# Shaping a minibinder against an ErfK/YbiS/YcfS/YnhG family protein

The target was an ErfK/YbiS/YcfS/YnhG family protein from Paenibacillaceae.

Target sequence: MFMHKMLLIFHLFILSNPVTTAEPPQNQEKISIRIDPLYHQLYLYSNSQLIKKYTIALGKPETPSPVGEYVVINKYKNWGKGFGTRWIGLNVPWGTYGIHGTNRPYSIGHNASHGCIRMHNHDVEELYEFVRVGTRISFGGHVLGKLGENPRSLAKGDSGGDVQIIQYRLRSAGFYNGECNGRFNSTTEIALKHYEKKHGLPVDGVAGYHDYLHLGLVE

Starting binder sequence: NDEDDEGLTDEQKMLKFKLREARQIKDKEEKLFAVKEVKEFVEAAIDEGSDGLAPLLKEAREVYAELRQ

A model of the two together, with the target as the first chain:
């Protein structure tokens, strides 16, 4: 009697199939973006496969686009007259940057913006339908300005990806414990002064050529 | 304050809000960076061709200049 009850319960459990009561696995299309500043291309990937590429405009040398790894944090249609038909915002810590349309289509393929990524309106409208908040963006390139030129001097009050790299290097060297957010604040200045003193550099809290050299950022 | 938002674009509302938030930061150094960042984006938006941002840029520049003193 006991064995027959257990067998019936077992058969009923099998016939009810607990897998059918579970929702199907959520197959989320994994969208990612890679930006290649050398060729002015934005590559759209779905599940690690290239599905689209777009020609883009990038920041001028004096106002460079933010090299690094980011995520989409917001999306708007027709956000502002200057940003074309779509805006896709990035989590850049030292400023507001995004991928957007343009009323300057002739600038596409050039370093023409104040740092945002411009696309043709039709292209950004298509991209917008693929991306969501949390979509990852890999922005390739050289963070310290033009290859073969000395990087700018950095001091308290400066912002940018170059400041962020300095902060990461000072953290790795054990001198900086603050946020690596690309804001050259008083904590960054103090850390740099400690580094300079430790390494026999002028203790001025300014990241100049010799600071860059000692930090291993130039040759 | 909501009355000032009547007829504004989403961009104008967002940037006005961001400047208001930045001005409320207690730490002077953090406020300086936050105001600078709003000012710089408003400058970029005007260069891209956005309208109606001139009063906000004036405010951001004035606040930034005061903080740098």
């Amino acid at each position: 009697m006991f064995m027959h009850k257990m067998l019936l319960i077992f058969h009923l459990f099998i016939l009810s199939n607990p897998v059918t009561t579970a929702e199907p696995p959520q197959n989320q299309e994994k969208i990612s973006i890679r930006i290649d500043p050398l060729y002015h291309q934005l590559y759209l990937y779905s599940n690690s496969q290239l599905i689209k590429k777009y020609t883009i405009a990038l920041g001028k040398p004096e106002t460079p686009s933010p090299v690094g790894e980011y995520v989409v944090i917001n999306k708007y249609k027709n956000w502002g007259k200057g940003f074309g038909t779509r805006w896709i915002g990035l989590n850049v810590p030292w400023g507001t940057y995004g991928i957007h349309g343009t009323n300057r289509p002739y600038s596409i393929g050039h370093n023409a913006s104040h740092g945002c990524i411009r696309m043709h309106n039709h292209d950004v409208e298509e991209l917008y339908e693929f991306v969501r908040v949390g979509t990852r963006i890999s922005f390739g390139g050289h963070v310290l300005g033009k290859l073969g030129e000395n990087p700018r001097s950095l001091a308290k009050g400066d912002s940018g990806g170059d400041v962020q790299i300095i902060q990461y290097r000072l953290r790795s060297a054990g001198f900086y414990n603050g946020e690596c957010n690309g804001r050259f604040n008083s904590t960054t200045e103090i850390a740099l002064k400690h580094y300079e003193k430790k390494h026999g550099l002028p203790v001025d809290g300014v990241a100049g050529y010799h600071d860059y050299l000692h930090l291993g950022l130039v040759e | 304050n909501d009355e000032d938002d009547e007829g504004l674009t989403d961009e104008q509302k967002m940037l006005k809000f961001k400047l208001r938030e930045a001005r409320q930061i207690k730490d002077k150094e953090e406020k300086l960076f936050a105001v600078k960042e709003v000012k710089e984006f408003v400058e970029a938006a005007i260069d891209e061709g956005s309208d109606g941002l001139a009063p906000l840029l004036k405010e951001a520049r004035e606040v930034y200049a005061e903080l740098r003193q």

All structures and binding changes described here were predicted by computation, not observed in experiments.

## The region around target Trp79 and Phe83

The M14F mutant was predicted to bind more strongly than the starting design. Binder residue 14, in helix 1, lay against target Trp79 both as methionine and as phenylalanine, but a rigid aromatic ring probably suited the flat indole better. This mutant became the template, the best design so far and the basis for further mutations.

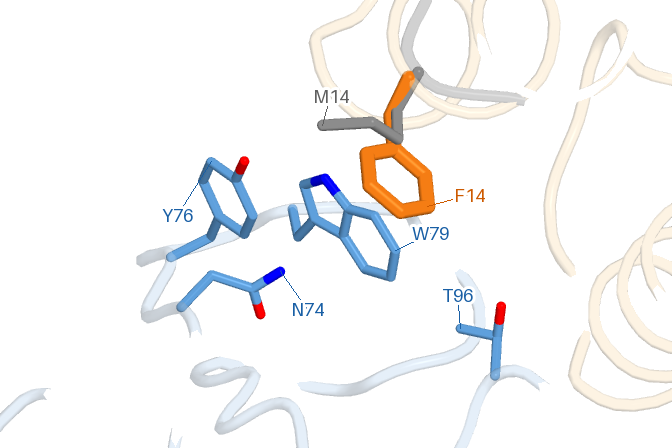
M14F, with the old side chain in gray, the new one in orange, and target Asn74, Tyr76, Trp79 and Thr96 in blue. In every panel, a dashed line is a polar contact in that particular model; only those that persist from model to model count as bonds in the text.

In modelled binding, E11K/E30I/E37K/S50A made the binder far inferior to the template. Binder Glu37 in helix 2 had formed a salt bridge with target Arg183, which lysine could not replace, and position 11 lost its backbone hydrogen bond to target Trp79. The charge reversals were plausible causes, although neither was tested alone.

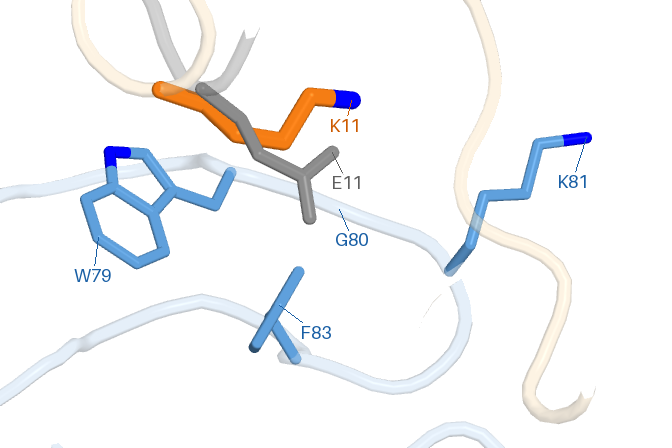
E11K beside target Trp79, Gly80, Lys81 and Phe83.

Introducing F33S/A34G/E37P/A44P sharply lowered predicted binding. The mutant could not be placed reliably on the target, so its contacts were unknown. Two prolines and a glycine may have disrupted helix 2, while serine removed the ring that had covered target Gly157, Arg183, Phe184 and Asn185.

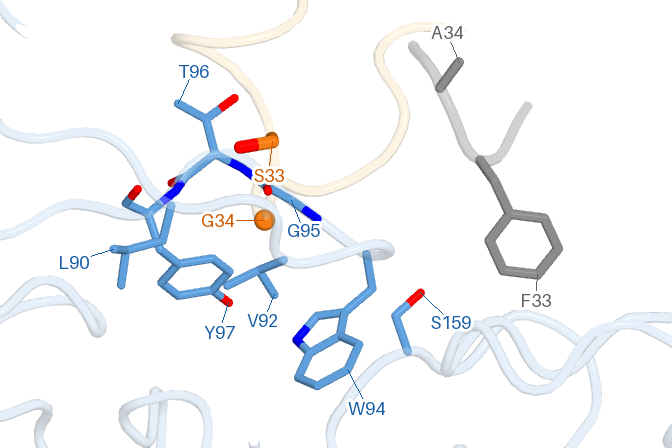
F33S and A34G, overlaid on the template's pose, with target residues including Trp94, Gly95, Thr96 and Ser159.

The S50P mutant was a weaker predicted binder than the template. Binder Ser50, in the loop after helix 2, had hydrogen-bonded to the backbone of target Gly82. Proline only grazed target Lys81, and neighbouring binder Asp51 lost its salt bridge to that lysine, suggesting that the rigid residue had reshaped the loop.

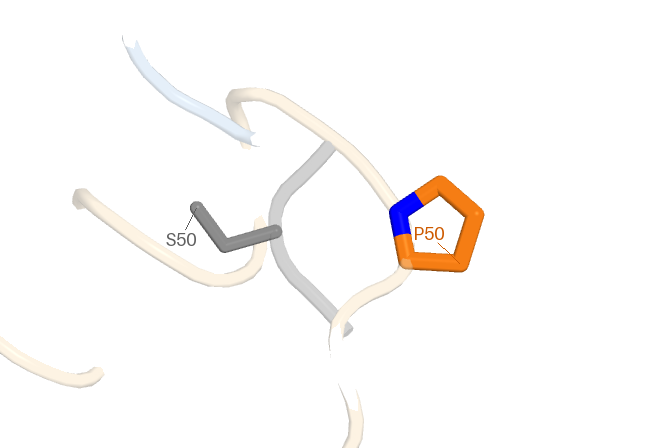
S50P, with the template overlaid on the new pose and no target residue near enough to draw.

For computed binding, R23K put the binder on par with the template. Neither arginine nor lysine made a lasting target contact from this helix 1 position, and the charge was conserved. The mutation was not retained.

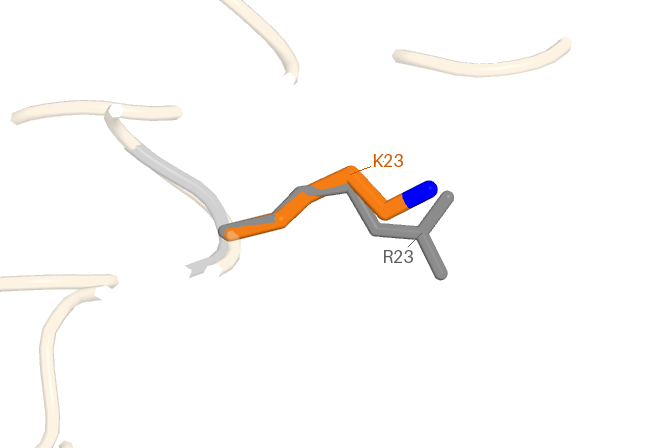
R23K, with no target residue close enough to show.

Introducing F41Y left predicted binding essentially intact. Binder Phe41 in helix 2 had nestled among target Trp79, Phe83, Trp87 and Thr96. Tyrosine kept the Thr96 contact and hydrogen-bonded to Trp79, perhaps offsetting the lost packing. Binder Ser50 also lost its bond to target Gly82, so that bond alone was unlikely to explain S50P. The template kept Phe41.

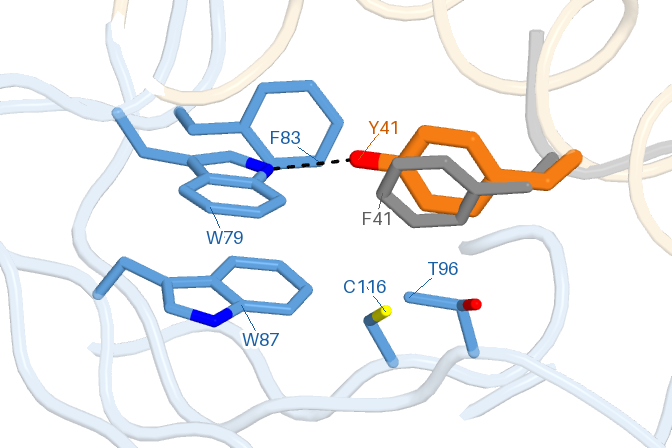
F41Y among target Trp79, Phe83, Trp87, Thr96 and Cys116.

## The two helices across the target face

The F17R/K26E/E37D/E40K mutant was predicted to be a stronger binder than the template. In helix 1, Arg17 hydrogen-bonded to target Tyr76, where phenylalanine had found no regular partner. The shorter Asp37 gave up target Trp94 and the Arg183 salt bridge but hydrogen-bonded to both the backbone and side chain of target Thr96. Binder positions 26 and 40 stayed out of sustained contact, while binder Thr9 and Asp10 newly engaged target Trp79. No single mutation could be credited, and all four joined M14F in the new template.

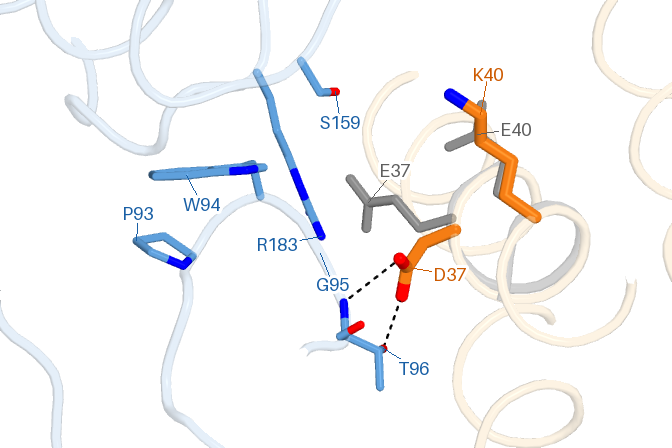
E37D and E40K near target Trp94, Gly95, Thr96 and Arg183.

In predicted affinity, F14M/E29M/F33W/S50E left the binder far inferior to this template. Met14 reversed the earlier substitution, keeping target Trp79 but losing Tyr76 and Thr96. Met29 abandoned the hydrogen bonds from binder Glu29 to target Ser186. The larger Trp33 stayed on roughly the same patch and Glu50 gained hydrogen bonds to the target backbone, but any benefit was apparently outweighed.

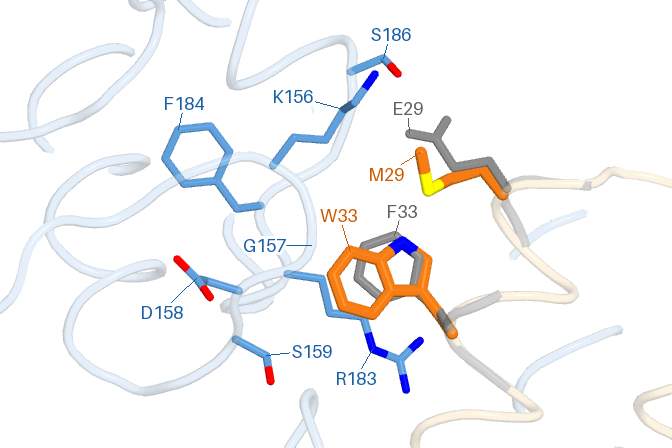
F33W and E29M, with the template overlaid on the new pose, near target Lys156, Gly157, Arg183 and Ser186.

Introducing E11R/R17F/A45P/E48Y greatly reduced modelled binding. At the end of helix 2, Tyr48 lost the salt bridge that glutamate had made with target Arg118 and merely brushed target Lys81 and Gly82. Pro45 touched target His114 instead of Phe83 and may have distorted the helix. The helix 1 mutations also removed hydrogen bonds to target Trp79 and Tyr76, leaving several possible causes.

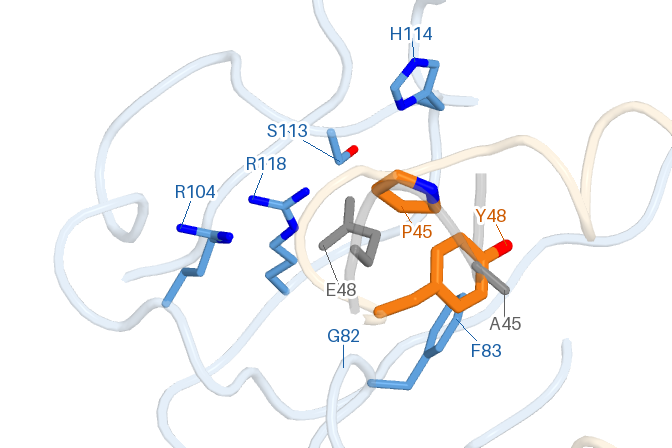
E48Y and A45P near target Gly82, Phe83, His114 and Arg118.

The F14Y/E29D/F33L/E48I mutant was computed to bind more weakly than the template. Binder Ile48 still rested on target Gly82 and Phe83 but could not pair with Arg118. Binder Tyr14 lost target Tyr76 and Thr96, Leu33 lost target Phe184, and Asp29 retained only a hydrogen bond to target Ser186. Their separate effects could not be resolved here.

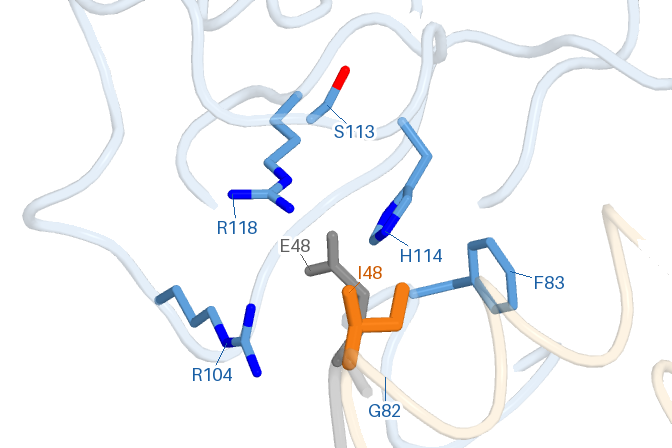
E48I beside target Gly82, Phe83, His114 and Arg118.

## Helix 1 beside target Tyr76 and Thr96

In expected binding, R17K left the binder level with the template, which kept Arg17. Lysine preserved the charge but did not reproduce arginine's hydrogen bond to target Tyr76. That bond therefore seemed to contribute little by itself.

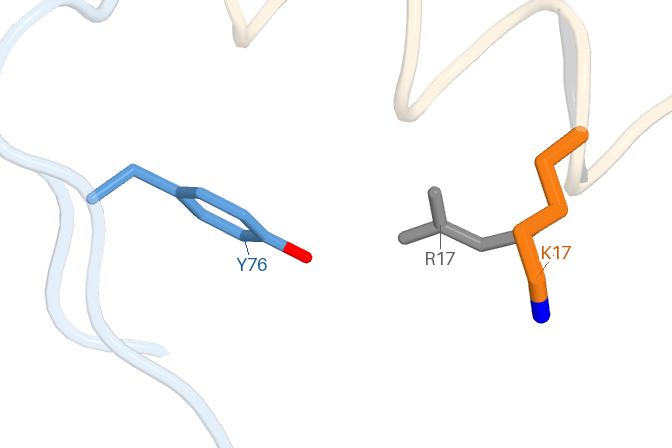
R17K beside target Tyr76.

Introducing K18F lowered predicted binding severely. Binder Lys18 had hydrogen-bonded to target Thr96, whereas phenylalanine, with no polar group, scarcely reached it. One helical turn away, binder Phe14 lost its packing against target Tyr76 and Thr96. The ring may thus have both removed a polar contact and unsettled its neighbours.

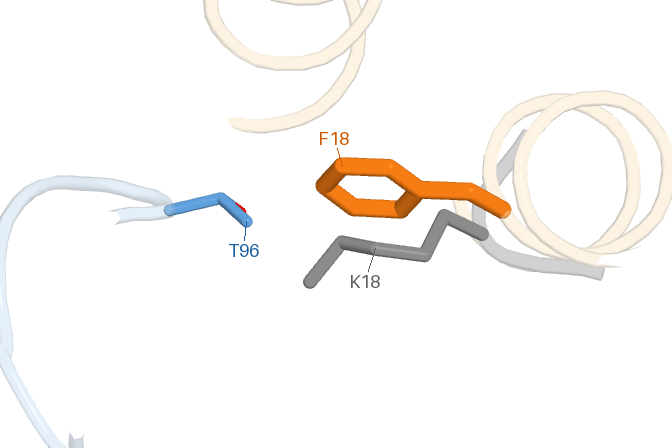
K18F beside target Thr96.

## Helix 2 and the loops at the interface edge

The F33D mutant was a much weaker predicted binder than the template. Binder Phe33 had spread across target Gly157, Arg183, Phe184 and Asn185, while aspartate touched only Arg183. Although binder Asp37 gained a salt bridge to that arginine, the patch appeared to need broad nonpolar coverage more than an opposite charge.

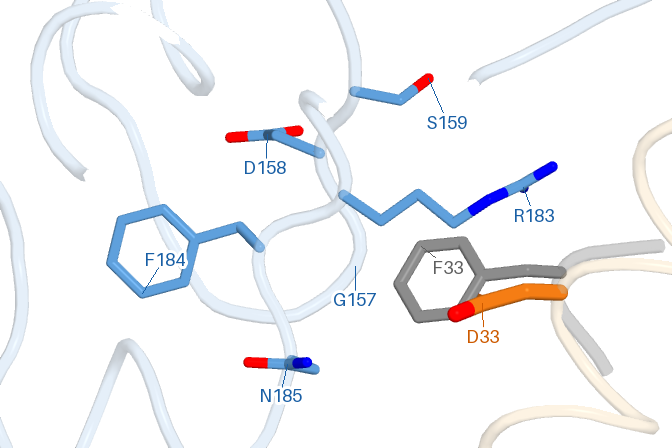
F33D with target Gly157, Arg183, Phe184 and Asn185.

In modelled affinity, E29D kept the binder on par with the template and was not adopted. Like glutamate, Asp29 lay against target Asn185 and hydrogen-bonded to the backbone and side chain of target Ser186. This tolerance suggested that the decline of F14Y/E29D/F33L/E48I had involved its other mutations.

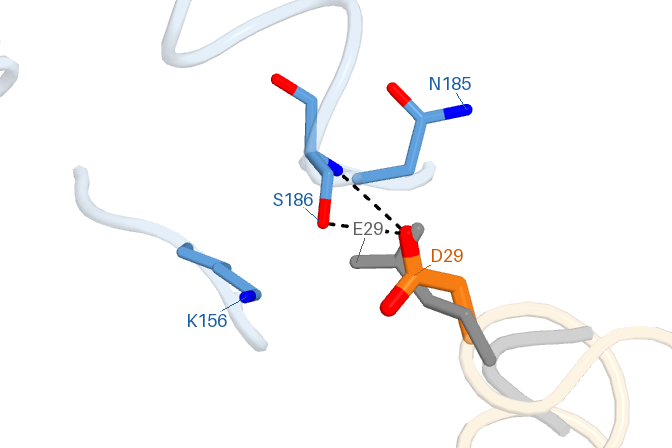
E29D near target Lys156, Asn185 and Ser186.

Introducing D37G reduced computed binding. Glycine lost the contact that binder Asp37 had made with target Gly95, along with its hydrogen bonds to target Thr96, and may also have loosened the helix. The result supported a role for aspartate, without showing that E37D alone had produced the earlier gain.

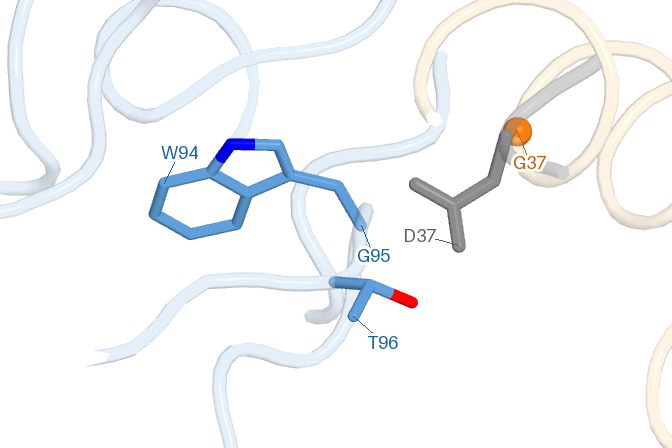
D37G beside target Trp94, Gly95 and Thr96.

The A44M mutant was predicted to bind less strongly than the template. Binder Ala44 had touched target His114, and methionine reached Phe83 and Cys116 as well. However, binder Asp10 lost target Trp79 and binder Phe14 lost target Tyr76. The extra bulk may have shifted the binder, gaining local contact at the expense of fit elsewhere.

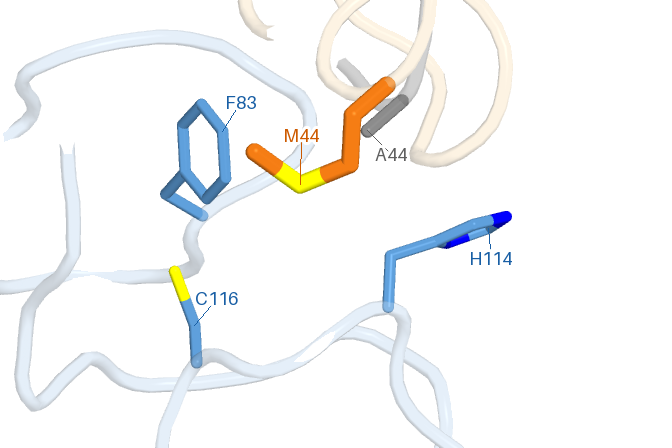
A44M among target Phe83, His114 and Cys116.

For predicted binding, L8D/T9S/R17E/S50F made the binder far inferior to the template. Binder Phe50 settled on target Gly82 and Phe83, which serine had only skimmed, but binder Ala45 lost Phe83. Positions 9 and 11 lost their hydrogen bonds to the backbone of target Trp79, and neither Asp8 nor Glu17 held a target contact. Crowding by the ring or the added negative charge may have contributed, but neither was isolated.

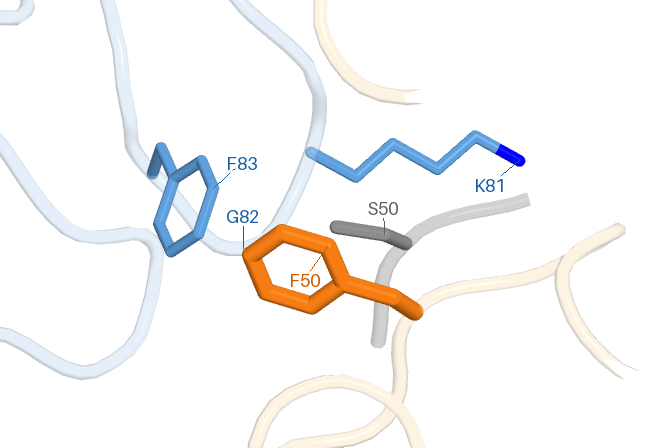
S50F near target Lys81, Gly82 and Phe83.

## The interface as a whole

The best design carried M14F/F17R/K26E/E37D/E40K. It was predicted to bind far more strongly than the starting design, and its interface was modelled with confidence.

Final binder sequence: NDEDDEGLTDEQKFLKRKLREARQIEDKEEKLFAVKDVKKFVEAAIDEGSDGLAPLLKEAREVYAELRQ

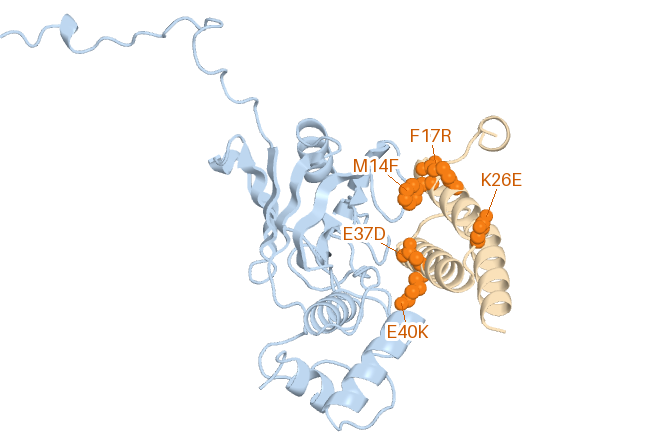
The final complex, with the target in pale blue, the binder in pale orange and side chains that differ from the start as orange spheres.

The predictions favored aromatic rings at three binder positions: Phe14 against target Trp79, Phe33 across target Gly157 and Arg183 to Asn185, and phenylalanine or tyrosine at 41 beside target Thr96. Around these, they favored the binder's hydrogen-bonding Lys18 and Asp37, both directed at target Thr96, and a small Ala44 against target His114. Either acid served at position 29 opposite target Ser186, and either arginine or lysine at 17. Binder Glu48, paired with target Arg118, also appeared useful, although it was changed only in combinations.

The predictions disfavored an acid at binder position 33, a ring at 18, glycine at 37, extra bulk at 44 and proline at 50. Combined mutants further cautioned against prolines within helix 2 and positive charge at 11 or 37. Overall, they favored intact helices presenting well-fitted rings bordered by polar side chains, and did not reward extra contacts that came at the cost of existing ones.